The target is a site-specific integrase from Actinomycetes, possibly a single domain of it: MVSGEEEQRDLAALVVPAAGALVTTDDRWEPYRLVDREGAAVEGVASFFRELQAAGRSRATVRSYGLDLLRWFRFLWAIEVCWDRATRVEARDFCRWLLIAG

The starting binder is a 73-residue minibinder: SEEEEEEKELLEVVKYLIKYLKRRGNKNPELNKKLEKAIERGDAEEAEKIIKENADDSPPLAPFLFFLKYNAR

Computed backbone of the complex, before any changes:
């Protein structure tokens, strides 16, 4: 039996620093960029934003998505999981943490 | 089976996601209803489809839409 309980995190004790940012750019074709704590762009997010814009989403929508994505990345950085290796366990834990942290 | 466990794990994500959406004051009650029905049916594929189809009107879904696009392989 594979149990996620052996790998469960103490979410009540987890500290998630306000690392990274959603920054505006001077490029009207890339109005927002999500950056990590070193100021580097998170490449998967740039493609994601481009897809939203291609689908006709407003700048306000892209910004709102970016702010919610920033919470996800801050969580992943705090638990030291690369975004492209996250699993359903991390997604579950993120939701659980959101409920705790409010 | 491994597939059944993965489906159960996604449904667990959705259970907590619904609670979070309700607490945050989600303005889309149809979304919550659809997700709740998928959970009642144990239908992980339907839950994933609902998230993908409704993310545009609900920014709190953005992390899950992103996750599903790049990590659900």
């Amino acid at each position: 039996m594979v149990s996620g309980e052996e790998e469960q995190r103490d979410l009540a004790a987890l500290v998630v620093p306000a690392a990274g940012a959603l920054v505006t750019t001077d490029d009207r074709w890339e109005p927002y960029r999500l950056v990590d704590r070193e100021g580097a762009a998170v490449e998967g997010v740039a493609s994601f934003f481009r897809e939203l814009q291609a689908a006709g989403r407003s700048r306000a929508t892209v910004r709102s998505y970016g702010l919610d994505l920033l919470r996800w990345f801050r969580f992943l950085w705090a638990i030291e999981v690369c975004w492209d290796r996250a699993t359903r366990v991390e997604a579950r834990d993120f939701c659980r943490w959101l409920l705790i942290a409010g | 089976s491994e597939e059944e466990e993965e489906e159960k794990e996604l449904l667990e994500v959705v259970k907590y996601l619904i609670k979070y959406l309700k607490r945050r004051g989600n303005k889309n009650p149809e979304l919550n209803k659809k997700l709740e029905k998928a959970i009642e049916r144990g239908d992980a594929e339907e839950a994933e489809k609902i998230i993908k189809e409704n993310a545009d009107d609900s920014p709190p879904l953005a992390p899950f839409l992103f996750f599903l696009k790049y990590n659900a392989r």

The site is largely helical, with a hydrophobic patch around the target's Phe48, Leu69, Phe73 and Trp83 and charged residues such as Asp68 and Arg88 nearby. Binder helix 4 covers this patch, while helix 1 runs along the target from Arg88 to Leu99. All structures and outcomes here are computed, and none has been tested experimentally.

Introducing arginine in place of Pro60 and methionine in place of Phe66 increases predicted affinity. Both sit in helix 4. Met66 fills the same hydrophobic pocket as phenylalanine, and Arg60, like proline, only grazes the target's Asp68. Binder Ala62 gains the target's Leu69, while binder Arg24 loses its salt bridge to the target's Asp68. Neither swap can be credited alone, but both carry forward in what becomes the current lead.

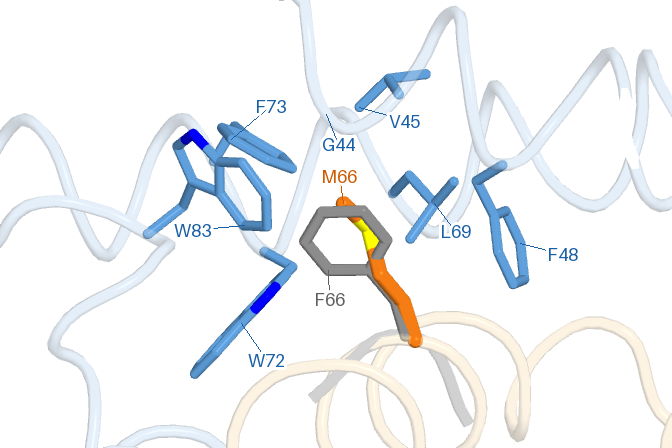
Methionine (orange) in place of Phe66 (gray), among target residues (blue) including Phe48, Leu69, Phe73 and Trp83. Here and below, any dashes link polar atoms that lie close in one sampled model; the text counts only contacts that most of the models share.

With serine in place of Asp56, in helix 3, and phenylalanine in place of Met66, the model gives essentially unaltered binding. Serine gives up a salt bridge to the target's Arg57 but makes backbone hydrogen bonds there and at the target's Tyr65. Phenylalanine refills the pocket. The salt bridge seems dispensable, and the current lead stays.

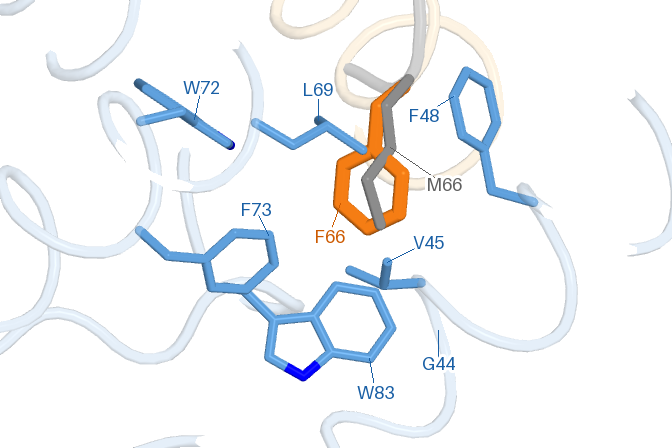
Phenylalanine in place of Met66, near the target's Phe48, Leu69 and Trp83.

For glutamine in place of Leu10, in helix 1, and asparagine in place of Pro59, in helix 4, we expect far weaker binding than the current lead's. Position 10 still only brushes the target's Arg88, but Asn59 loses proline's packing on the target's Ser64. Backbone hydrogen bonds from binder Glu6 and Asp56 also vanish. Either polar swap might unsettle the binder's shape.

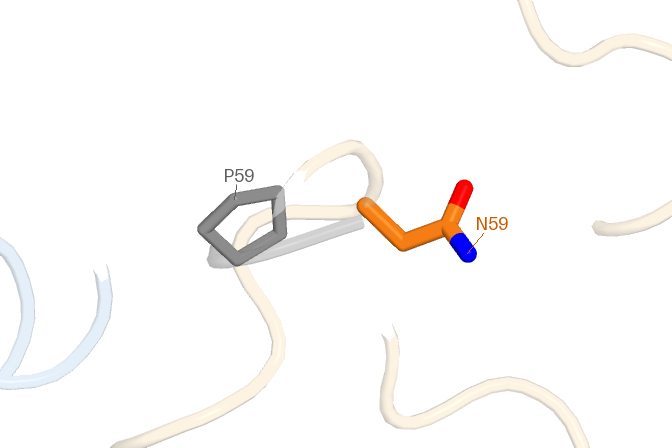
Asparagine in place of Pro59, with the old binder laid onto the new pose and no target residue close enough to draw.

Introducing methionine in place of Leu17, in helix 1, and glutamate in place of Met66 sharply lowers predicted affinity. The model cannot place this mutant reliably, so its contacts are unknown. Leu17 lies only loosely against the target's Cys95, so the likelier culprit is Glu66, which would bury a charge among nonpolar side chains.

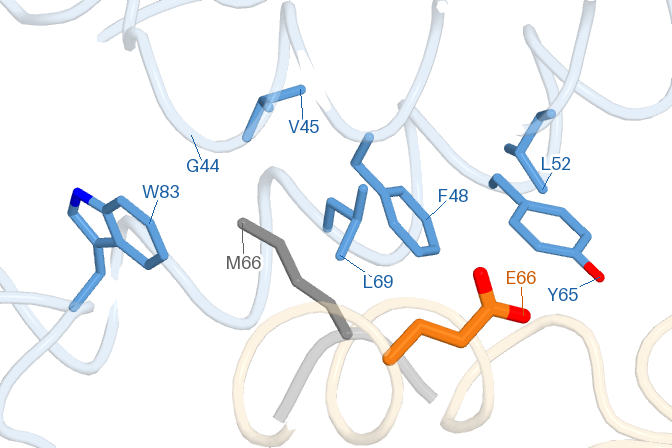
Glutamate in place of Met66, laid onto the earlier pose near the target's Val45, Phe48, Leu69 and Trp83.

Modelled binding is impaired with isoleucine in place of Arg24, in helix 1, and methionine in place of Tyr70, in helix 4. Isoleucine removes a like-charge pairing with the target's Arg71, but also a hydrogen bond to the backbone of its Gly102. Met70 still meets the target's Trp83, perhaps less snugly than a ring does. Either could explain the decline.

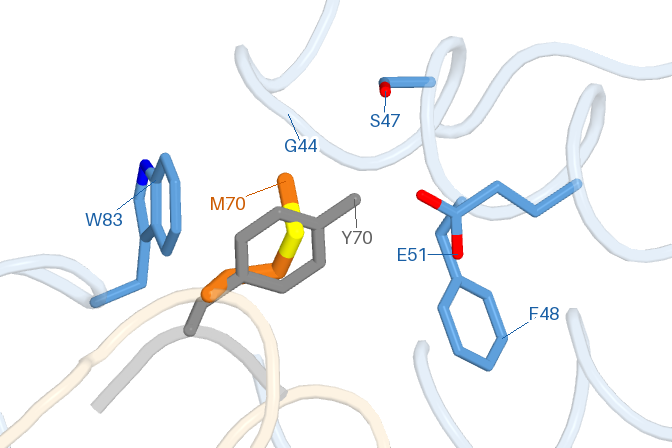
Methionine in place of Tyr70, near the target's Phe48, Glu51 and Trp83.

With serine in place of Tyr16, in helix 1, and leucine in place of Phe67, in helix 4, binding should be much weaker than the current lead's. Serine keeps the target's Cys95 but no longer reaches its Arg92 or Arg96, and leucine loses its Ala91. Removing two aromatic rings probably leaves too little surface buried.

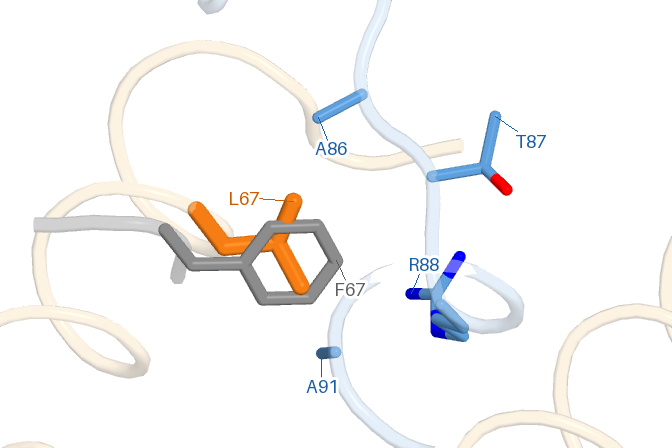
Leucine in place of Phe67, beside the target's Ala86, Thr87, Arg88 and Ala91.

Introducing leucine in place of Phe64, in helix 4, leaves predicted affinity about unchanged. Phenylalanine rests on the target's Phe94 and Cys95, whereas leucine merely skims its Ala91. That packing apparently contributes little, and the current lead stands.

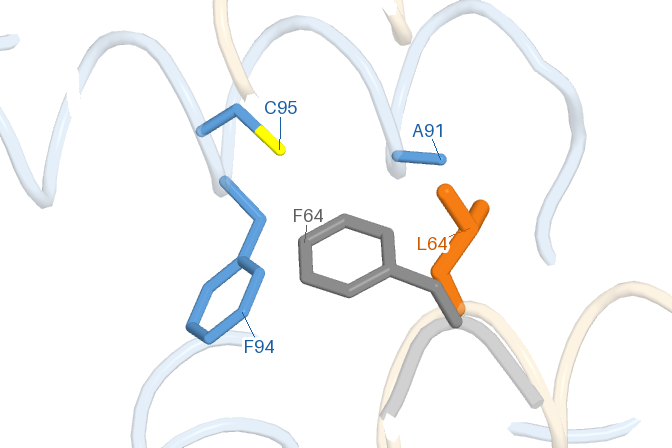
Leucine in place of Phe64, near the target's Ala91, Phe94 and Cys95.

The model reports similar binding with methionine in place of Asp56 and glutamine in place of Arg73, at the binder's tail. Met56 packs against the target's Glu51 and Leu52, while binder Asp57 takes over the salt bridge to the target's Arg57, which may compensate. Gln73 loses only a faint touch on the target's Arg88. Neither swap is kept.

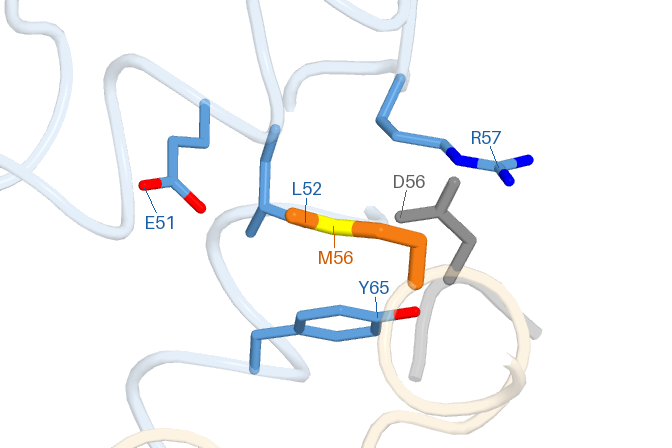
Methionine in place of Asp56, near the target's Glu51, Leu52, Arg57 and Tyr65, with the old binder laid onto the new pose.

For phenylalanine in place of Met66 and glycine in place of Phe67, we expect binding far below the current lead's. Phe66 keeps the pocket contacts, but glycine abandons the target's Ala86, Thr87, Arg88 and Ala91. Since Phe66 has been tolerated before, Gly67 is the probable cause: it leaves a gap and tends to destabilize helices.

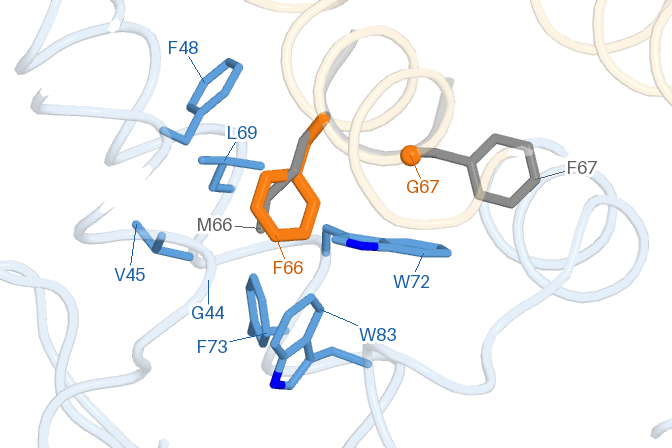
Phenylalanine in place of Met66 and glycine in place of Phe67, with the target's Phe48, Leu69, Phe73 and Trp83.

Introducing methionine in place of Leu10 raises predicted affinity. Leucine hardly reaches the target's Arg88, whereas the longer, flexible methionine packs against it, plausibly along the nonpolar part of its side chain. This seems to outweigh losing binder Glu6's backbone hydrogen bond to that arginine and binder Phe67's contact with the target's Ala91. This mutant becomes the current lead.

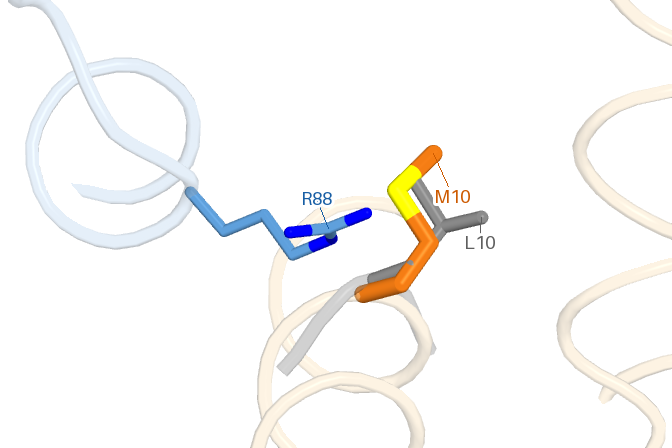
Methionine in place of Leu10, beside the target's Arg88.

Computed binding is essentially unaltered with isoleucine in place of Phe64. Isoleucine keeps the target's Cys95 but loses its Phe94, while binder Tyr16 and Leu17 close in on that cysteine. A ring again looks optional here, and the swap is not kept.

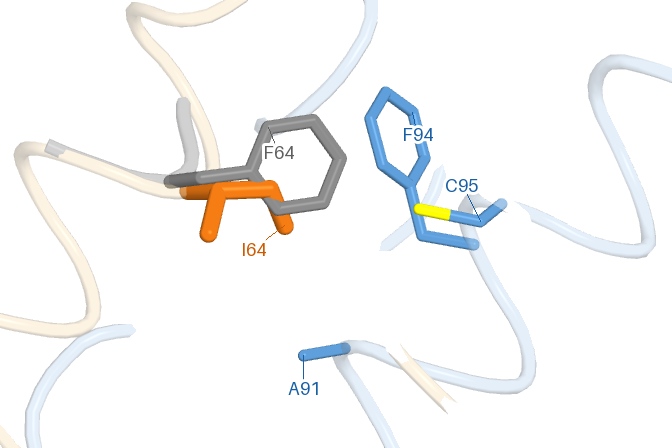
Isoleucine in place of Phe64, near the target's Ala91, Phe94 and Cys95.

With glutamine in place of Tyr16 and asparagine in place of Arg60, we expect weaker binding than the current lead's. In that design Arg60 forms a salt bridge with the target's Asp68, which neutral asparagine cannot replace. Gln16 trades the target's Arg92 for its Cys95. Either loss may matter, and a new salt bridge from binder Glu12 to the target's Arg96 does not make up the difference.

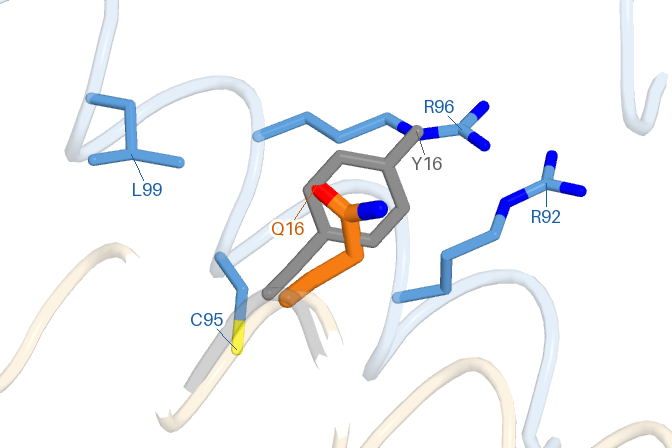
Glutamine in place of Tyr16, near the target's Arg92, Cys95, Arg96 and Leu99.

Introducing arginine in place of Lys8, in helix 1, makes little difference to predicted affinity. Neither side chain engages the target steadily and the charge is conserved, which fits the result. The current lead remains.

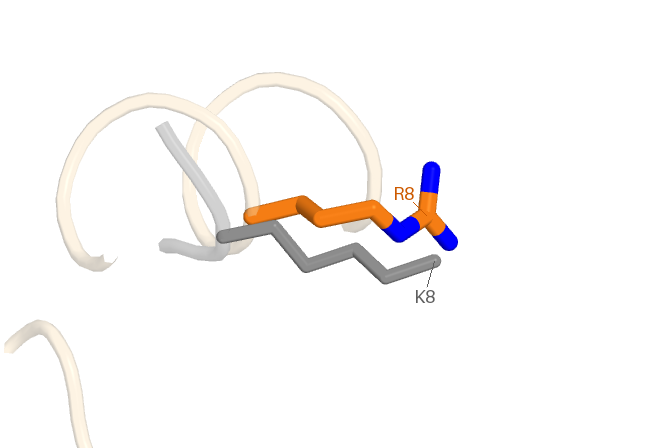
Arginine in place of Lys8, with no target residue close enough to draw.

The model indicates impaired binding with methionine in place of Arg23, in helix 1, and tyrosine in place of Phe67. Met23 packs on the target's Leu99 and Gly102 but loses arginine's hydrogen bond to the leucine's backbone. Tyr67 gains a hydrogen bond to the backbone of the target's Arg88, yet binder Met10's packing and Arg60's salt bridge both disappear, a seemingly poor exchange.

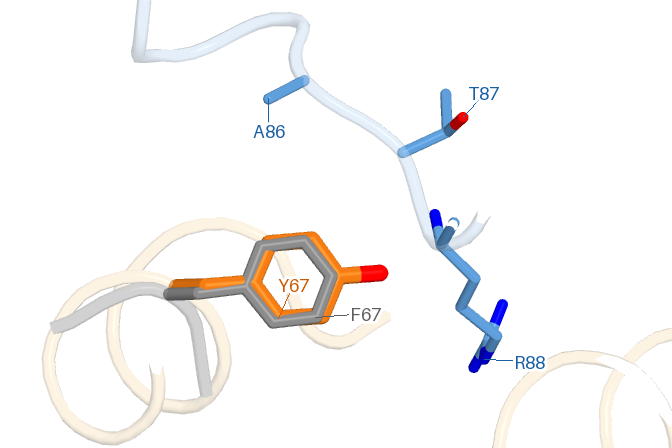
Tyrosine in place of Phe67, beside the target's Ala86, Thr87 and Arg88.

For aspartate in place of Glu7, in helix 1, and tyrosine in place of Phe67, binding should be weaker than the current lead's. Position 7 has no lasting target contact either way. Tyr67 again hydrogen-bonds to the target's Arg88 backbone and adds its Ala86, so the contacts do not explain the decline. Tyrosine is the shared suspect in these two mutants, perhaps because its hydroxyl is costly to bury.

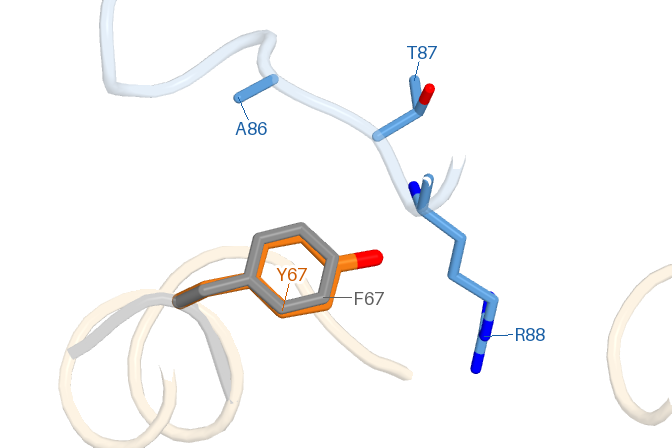
Tyrosine in place of Phe67, near the target's Ala86, Thr87 and Arg88.

Introducing phenylalanine in place of Met66 on its own leaves predicted affinity about the same. The pocket contacts hold, though binder Ala62 slips off the target's Leu69. The pocket appears to accept either side chain, which suggests that the first mutant's gain owes more to Arg60. Met66 stays.

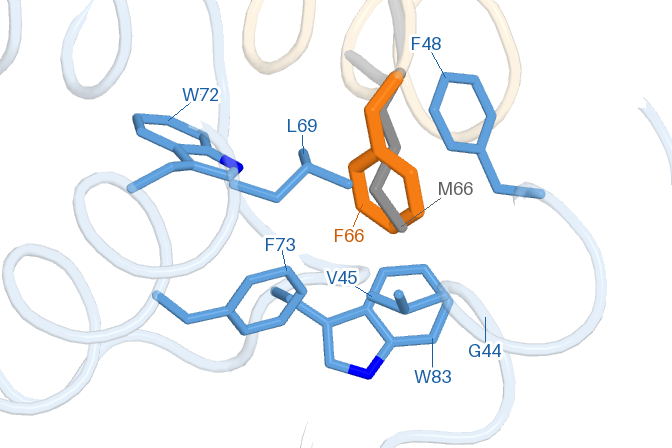
Phenylalanine in place of Met66, among the target's Val45, Phe48, Leu69, Phe73 and Trp83.

Modelled binding is also comparable with valine in place of Ala55, in helix 3, and phenylalanine in place of Met66. Valine exchanges a backbone hydrogen bond with the target's Tyr65 for packing against it, apparently an even trade, and Phe66 occupies the pocket as before. Neither swap is kept.

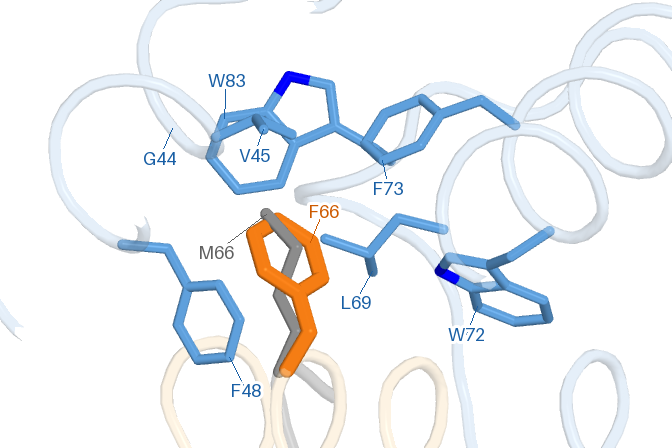
Phenylalanine in place of Met66, with the target's Phe48, Leu69, Trp72 and Trp83.

The best design overall carries Met10, Arg60 and Met66, and is predicted to bind better than the start, with a confidently modelled interface: SEEEEEEKEMLEVVKYLIKYLKRRGNKNPELNKKLEKAIERGDAEEAEKIIKENADDSPRLAPFLMFLKYNAR

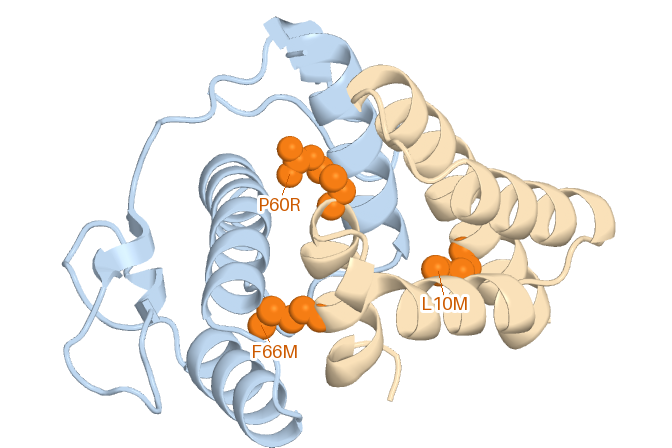
The final complex, with the target pale blue, the binder pale orange and the side chains that differ from the start as orange spheres.

Against this target, the predictions favor a large nonpolar side chain at binder position 66, methionine or phenylalanine, filling the pocket around the target's Phe48 and Trp83. They favor phenylalanine at binder position 67 and methionine at 10, both against the target's Arg88, and arginine at 60 opposite the target's Asp68. Binder Tyr16, Arg23, Arg24, Pro59 and Tyr70 look worth keeping, although each was changed only alongside another swap. Binder positions 8, 55, 56, 64 and 73 tolerate the replacements tried.

On the same paired evidence, the predictions argue against a charge at binder position 66, glycine, leucine or tyrosine at 67, and smaller polar residues at 16. An extra hydrogen bond or salt bridge does not by itself bring better predicted binding.